Engineer: The target is a TOBE domain-containing protein from a Kiritimatiellia bacterium: MNFFTGTIEPAEGGLWFNEGGFRVRLSDELAARADAWSGKEVVFGIRPEDIADTLYVGNPAPDHCLKARVDVIEPMGAEVFIYFTTGRHSFVARMNTTEQAEVNQELSLIFSMKKAHLFHPETGARLA

The starting nanobody, numbered sequentially along its chain, is: EVQLQASGGGLVQAGGSLRLSCAASRSLFDFIALGWYRQAPGKQRELVASIFGEDVIVYPDSVKGRFAISRDNAENTVYLQMNSLKPEDTAVYYCNTMDMDFEEFWGQGTQVTVSS

Backbone model:
Amino acid sequence: MNFFTGTIEPAEGGLWFNEGGFRVRLSDELAARADAWSGKEVVFGIRPEDIADTLYVGNPAPDHCLKARVDVIEPMGAEVFIYFTTGRHSFVARMNTTEQAEVNQELSLIFSMKKAHLFHPETGARLA
Amino acid sequence: EVQLQASGGGLVQAGGSLRLSCAASRSLFDFIALGWYRQAPGKQRELVASIFGEDVIVYPDSVKGRFAISRDNAENTVYLQMNSLKPEDTAVYYCNTMDMDFEEFWGQGTQVTVSS
């Protein structure tokens, strides 16, 4: 699982996780549980399999997208593990792609926000 | 089954240091989070430090700058370095882990007593 520190922000009628280099809108389910944390730091979690390249997504929701730079590409048979940096955090995506990404390339990625997790940094408790 | 063995507690004077250890019966890579908690008499258990994944570390304000959590992946051991100890840090300290299914596991406590 990938982890990021960032803040919860109200915007555009919803709640967002702001990493500092990108922001993504929380699902309604996560937002209901995170409302008390508006303006506060949290830990955001997402699995490598819940990250995709927007190039292969038929209608990517802009609120779930971010840009990140390719650091390492690790082929693993039918899958590719691609390591990214945002400048603040490093993370990994497990991808099934027919196109080769290149080291140092900036890609547009989408998170499956229904699969995202939040953790309370002062209690360690999982919000959802 | 996950077994966690906490050790390194004791009596120390205010301003002193202690290092706690927590040996896990499994690889630390089996867990998404590793942490230390403490409970003083008559109080609720509280977080002292957490590592999410390998390097996303968080501290509550009460210990930030004085305590440091670390992990030794080769020895499957989690450490808590406690510096500038205060009488208020007197508690039983517990290590905790969370697995990939968000199940939590707790070690036996180790007593830390800070005298004035």
């Amino acid at each position: 699982m990938n982890f990021f520190t960032g803040t919860i922000e109200p915007a555009e009628g919803g709640l967002w996780f702001n990493e500092g280099g990108f922001r993504v809108r929380l699902s309604d389910e996560l937002a209901a549980r995170a409302d008390a944390w508006s303006g506060k730091e949290v830990v955001f979690g997402i699995r490598p399999e819940d990250i995709a390249d927007t190039l292969y997504v038929g209608n990517p929701a802009p609120d779930h997208c971010l840009k990140a730079r390719v650091d390492v590409i690790e082929p693993m048979g039918a899958e590719v593990f691609i390591y990214f940096t945002t400048g603040r955090h490093s993370f990994v995506a497990r991808m099934n792609t027919t196109e080769q990404a290149e080291v140092n390339q900036e890609l547009s990625l989408i998170f499956s926000m229904k699969k995202a997790h939040l953790f309370h940094p002062e209690t360690g408790a999982r919000l959802a | 089954e996950v077994q966690l063995q906490a050790s390194g507690g004791g009596l120390v004077q205010a301003g002193g240091s202690l290092r706690l250890s927590c040996a896990a019966s499994r690889s630390l890579f089996d867990f998404i989070a590793l942490g230390w908690y403490r409970q003083a008499p008559g109080k609720q258990r509280e977080l002292v430090a957490s590592i999410f994944g390998e390097d996303v570390i968080v501290y509550p304000d009460s210990v930030k700058g004085r305590f440091a959590i670390s992990r030794d992946n080769a020895e499957n051991t989690v450490y808590l370095q406690m510096n500038s100890l205060k009488p208020e840090d007197t508690a039983v300290y517990y290590c905790n882990t969370m697995d990939m299914d968000f199940e939590e596991f707790w070690g036996q406590g180790t007593q830390v007593t800070v005298s004035s």

How does it sit?

Analyst: All structures and binding changes here are computed, not measured. Binder residues I32 in CDR1, F52 and V56 in CDR2, and M98 and F102 in CDR3 cover a hydrophobic patch formed by the target's strand residues F3, V43 and F119. The binder's V58 and framework residues Y37 and L47 meet the target's P121 to T123 loop.

Engineer: Binder I32 and F52 both touch target F3 and F119, and F52 also reaches V43. If I32L and F52M were the only differences, would predicted binding remain the same?

Analyst: No, it is predicted to fall sharply. The mutant has no reliable placement. Both side chains stay hydrophobic, so shape may matter, but neither mutation can be blamed alone.

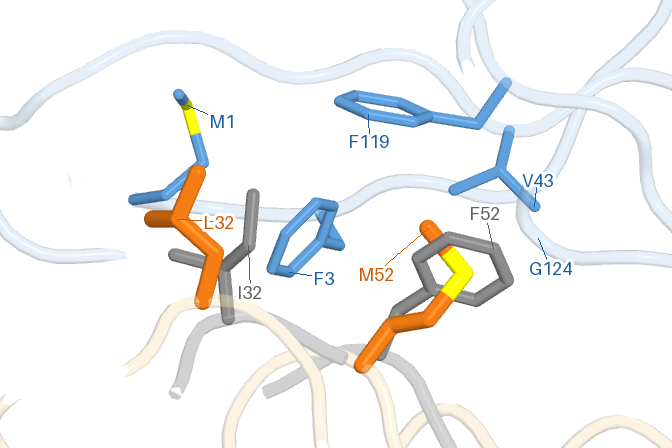
F52M and I32L, with old side chains gray, new ones orange, and target residues including F3, V43 and F119 blue. Dashes in these pictures mark polar contacts in a single prediction; the description keeps to bonds found in a majority of the models.

Engineer: Binder V56 shares target F3 with F52. Should I expect F52L with V56F to boost binding?

Analyst: No, expect a steep decline. No dependable binding mode emerges. Perhaps a ring at position 56 cannot replace one at 52.

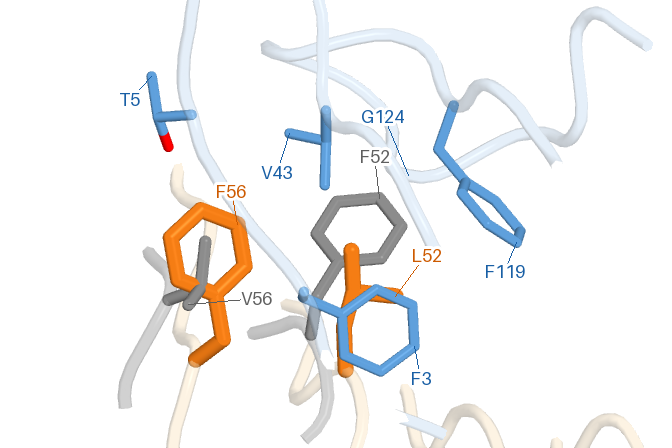
F52L and V56F near target F3, T5, V43 and F119.

Engineer: Binder F102 lies against target M1, H117, F119 and R126. Does F102V, with V56I at the F3 contact, enhance modelled binding?

Analyst: No, it greatly reduces predicted binding. The arrangement becomes uncertain. Valine may be too short to span that surface, though V56I could contribute.

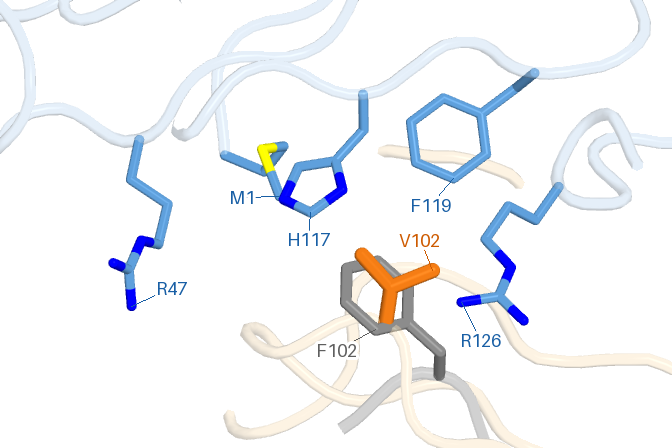
F102V near target M1, H117, F119 and R126.

Engineer: Binder I32 touches target F3 and F119, and V58 touches P121. Would one anticipate weaker predicted binding from I32A with V58I?

Analyst: No, better binding is predicted, and this becomes the current lead. A32 keeps only F3, I58 keeps P121, and F52 gains target G124. A smaller neighbour may let F52 settle, or isoleucine may cover the proline better.

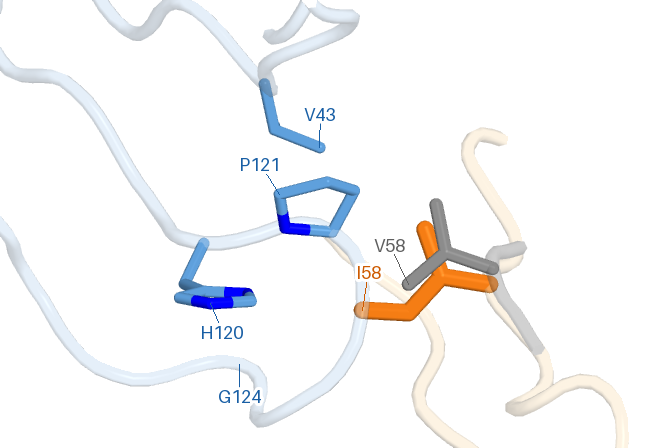
V58I near target V43, H120, P121 and G124.

Engineer: Binder A32 now rests on target F3, and F52 on the patch plus G124. With only A32G and F52W added, would computed binding remain the same?

Analyst: No, modelled binding drops a long way, and the contacts cannot be trusted. Glycine could loosen CDR1 while tryptophan crowds the patch.

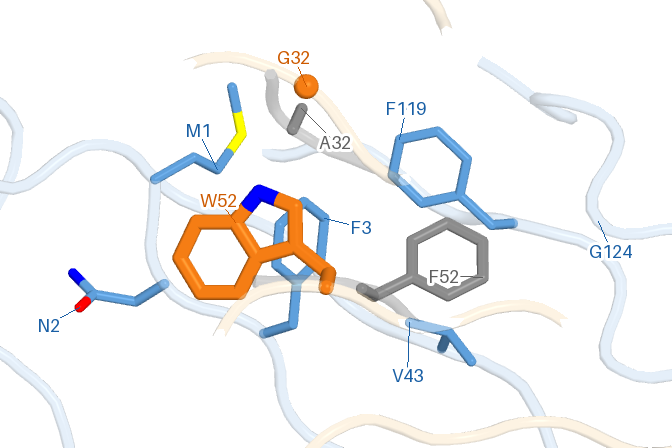
F52W and A32G overlaid on the earlier pose, near target F3, V43 and F119.

Engineer: Binder D30 has no lasting target contact. Should I expect D30E to boost binding?

Analyst: No, expect about the same, so D30 stays. Glutamate finds no steady partner either and keeps the charge, which probably explains the tie.

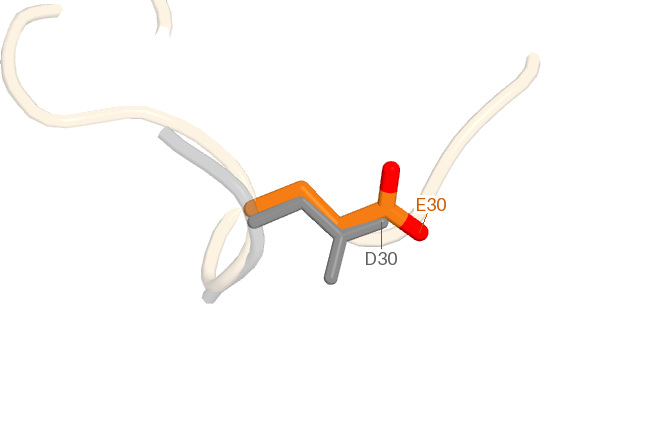
D30E, with no target residue close enough to draw.

Engineer: Binder F52 and F102 both lean on target F119. Does F52L with F102Y enhance modelled binding?

Analyst: No, predicted binding is far weaker, with no convincing docked position. Losing one ring or adding a hydroxyl to the other could be responsible.

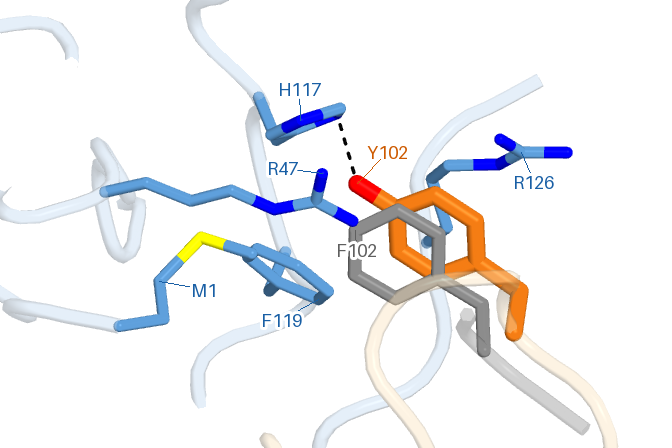
F102Y near target M1, H117, F119 and R126.

Engineer: Would F52Y alone, changing the ring on target F3, V43, F119 and G124, be predicted to bind less well than the current lead?

Analyst: Yes, much weaker binding is predicted, and the placement is unresolved. Only a hydroxyl is added, suggesting that this site lacks room or a hydrogen-bond partner for it.

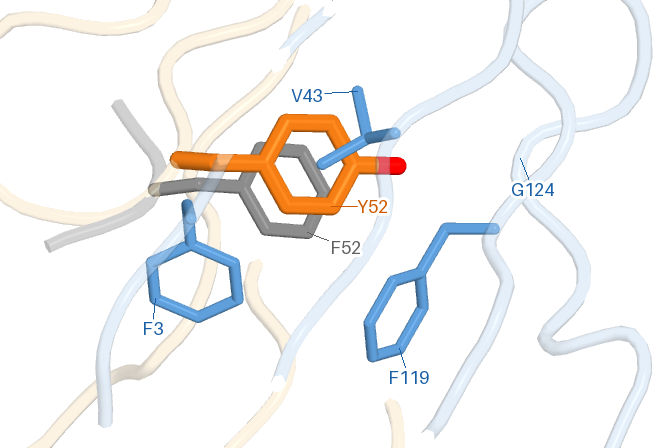
F52Y near target F3, V43, F119 and G124.

Engineer: Binder V56 now touches target F3 and V43, while F102 keeps its original partners. If V56T and F102Y were the only differences, would computed binding hold?

Analyst: No, a large decrease is predicted, without a trustworthy structure. Each mutation puts a hydroxyl into a packing contact, where shedding water may be costly.

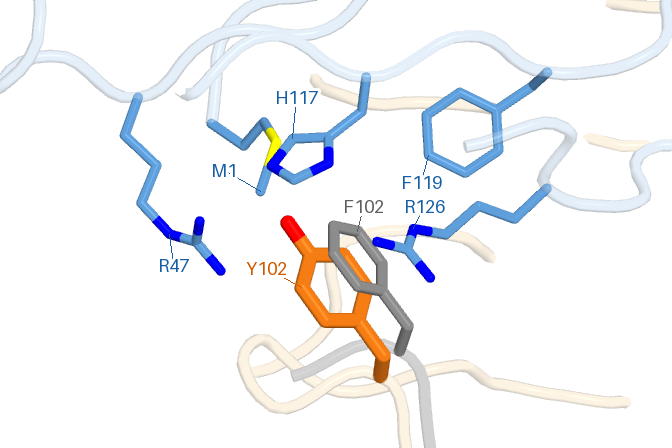
F102Y overlaid on the earlier pose, near target M1, H117, F119 and R126.

Engineer: Binder F52 covers the hydrophobic patch and I58 covers target P121. Should I expect a boost from F52E with I58T?

Analyst: No, expect a severe decline. No clear bound arrangement remains. Burying a charge is a plausible cause, although threonine also offers less nonpolar surface.

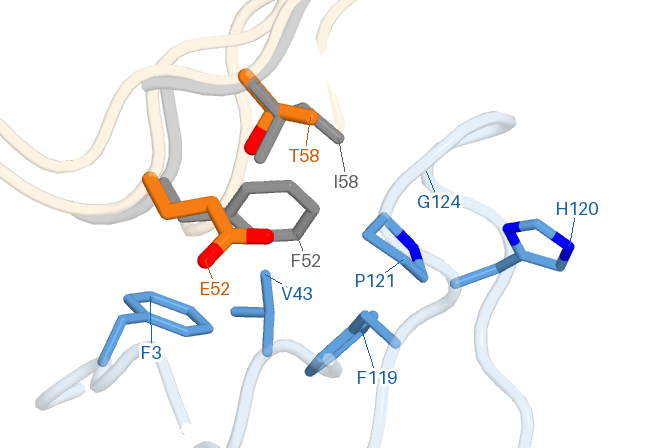
F52E and I58T overlaid on the earlier pose, near target F3, V43, F119 and P121.

Engineer: Binder F29 has no consistent contact, and M100 makes a backbone hydrogen bond to target R47. Does F29S with M100E enhance modelled binding?

Analyst: Yes, it enhances predicted binding, and both mutations join the current lead. E100 keeps the R47 bond, rests against target M1 and hydrogen-bonds to its backbone. S29 stays unengaged, and F52 loses G124. The M1 contacts may explain the gain, though M100E is not isolated.

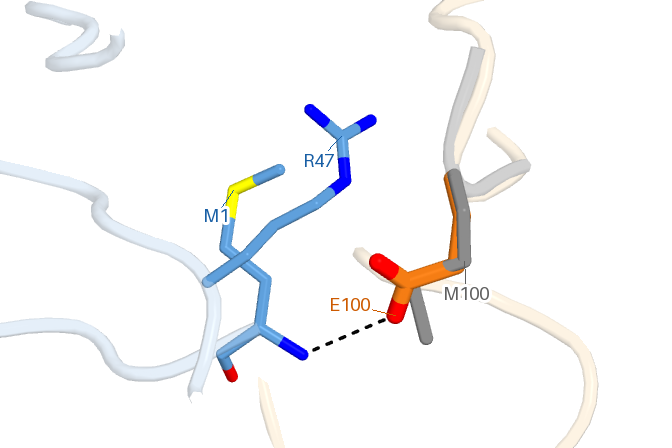
M100E near target M1 and R47.

Engineer: Binder V56 meets target F3 and V43, and I58 meets P121. Would one anticipate weaker predicted binding from V56T with I58Y?

Analyst: Yes, far weaker binding is predicted, with the geometry left in doubt. Polarity at 56 or bulk at 58 might spoil the fit.

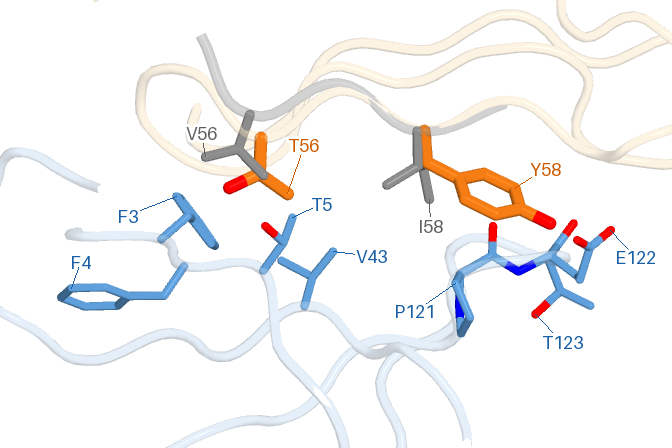
I58Y and V56T overlaid on the earlier pose, near target F3, V43 and P121.

Engineer: Binder F52 still covers target F3, V43 and F119. If F52W were the only difference, would computed binding remain the same?

Analyst: No, it is predicted to decrease. W52 keeps those partners and adds G124, but binder L47 loses target T123 and binder V56 loses V43. Binder D61 also leaves the like-charged target E122. The larger ring seems to displace surrounding contacts.

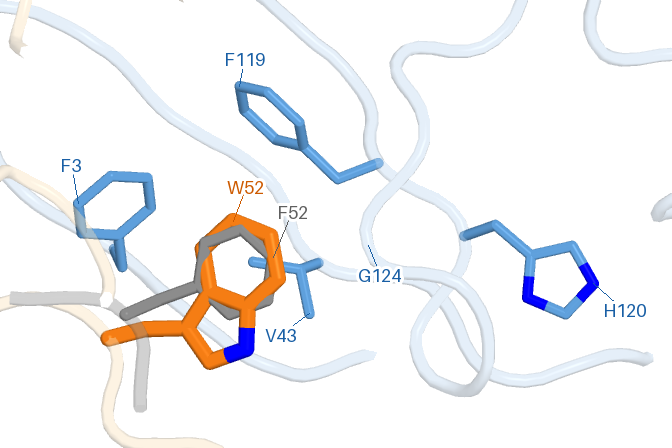
F52W near target F3, V43, F119 and G124.

Engineer: Binder M98, like F52, touches target F119. Should I expect F52I with M98I to boost binding?

Analyst: No, expect a major loss. The mutant cannot be placed with confidence. Side chains branching near the backbone may fit this aromatic surface poorly.

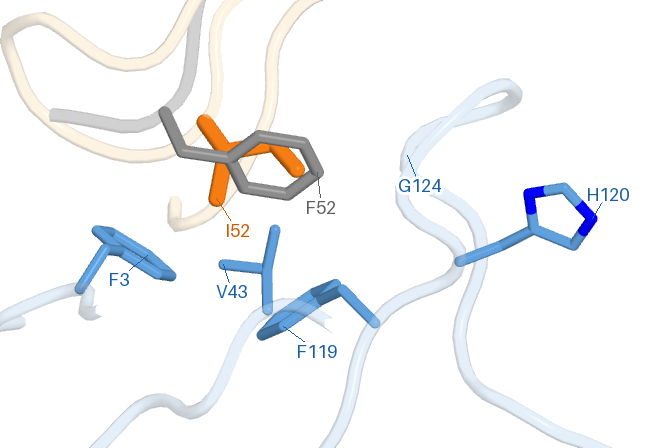
F52I near target F3, V43 and F119.

Engineer: Binder D55 makes no persistent target contact. Does D55T enhance modelled binding?

Analyst: Yes, predicted binding improves, and the mutation is kept. T55 has no steady partner either, so the contacts do not explain it.

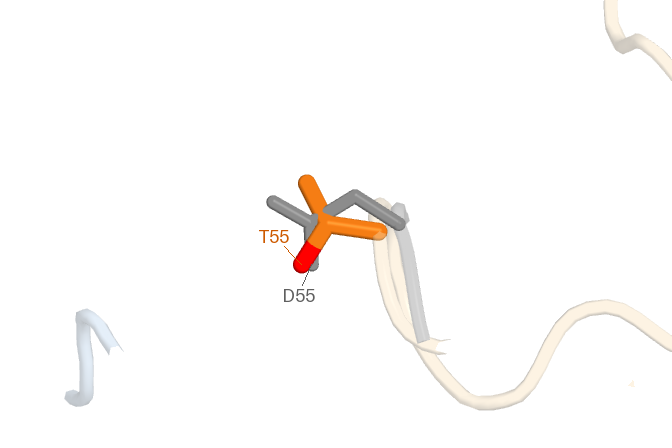
D55T, with no target residue near enough to show.

Engineer: Which design is best overall?

Analyst: The one carrying F29S, I32A, D55T, V58I and M100E, with a confidently modelled interface and far better predicted binding than the start: EVQLQASGGGLVQAGGSLRLSCAASRSLSDFAALGWYRQAPGKQRELVASIFGETVIIYPDSVKGRFAISRDNAENTVYLQMNSLKPEDTAVYYCNTMDEDFEEFWGQGTQVTVSS

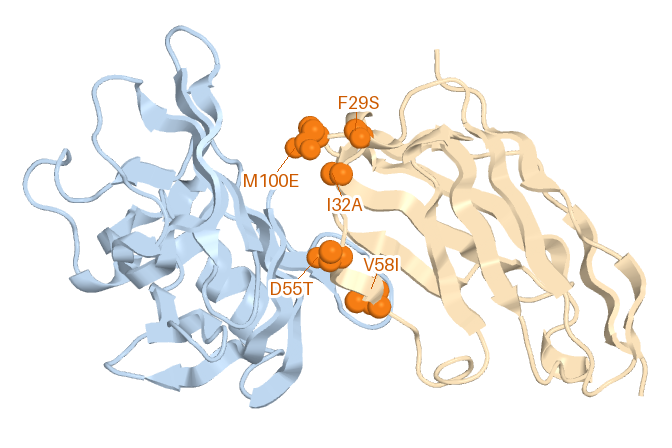
The final complex, with the target pale blue, the binder pale orange and the changed side chains as orange spheres.

Engineer: What does this target want from a binder?

Analyst: The predictions favor a closely fitted hydrophobic cover over target F3, V43 and F119. Keep phenylalanine at binder position 52, where even tyrosine or tryptophan alone fares worse. Binder V56, M98 and F102 also look worth keeping, though they change only in pairs.

Around that core, the predictions favor a small A32 together with I58 against target P121, and S29 together with an E100 that reaches target M1. They also prefer threonine to aspartate at 55. Avoid hydroxyls, charge or extra bulk over the central patch.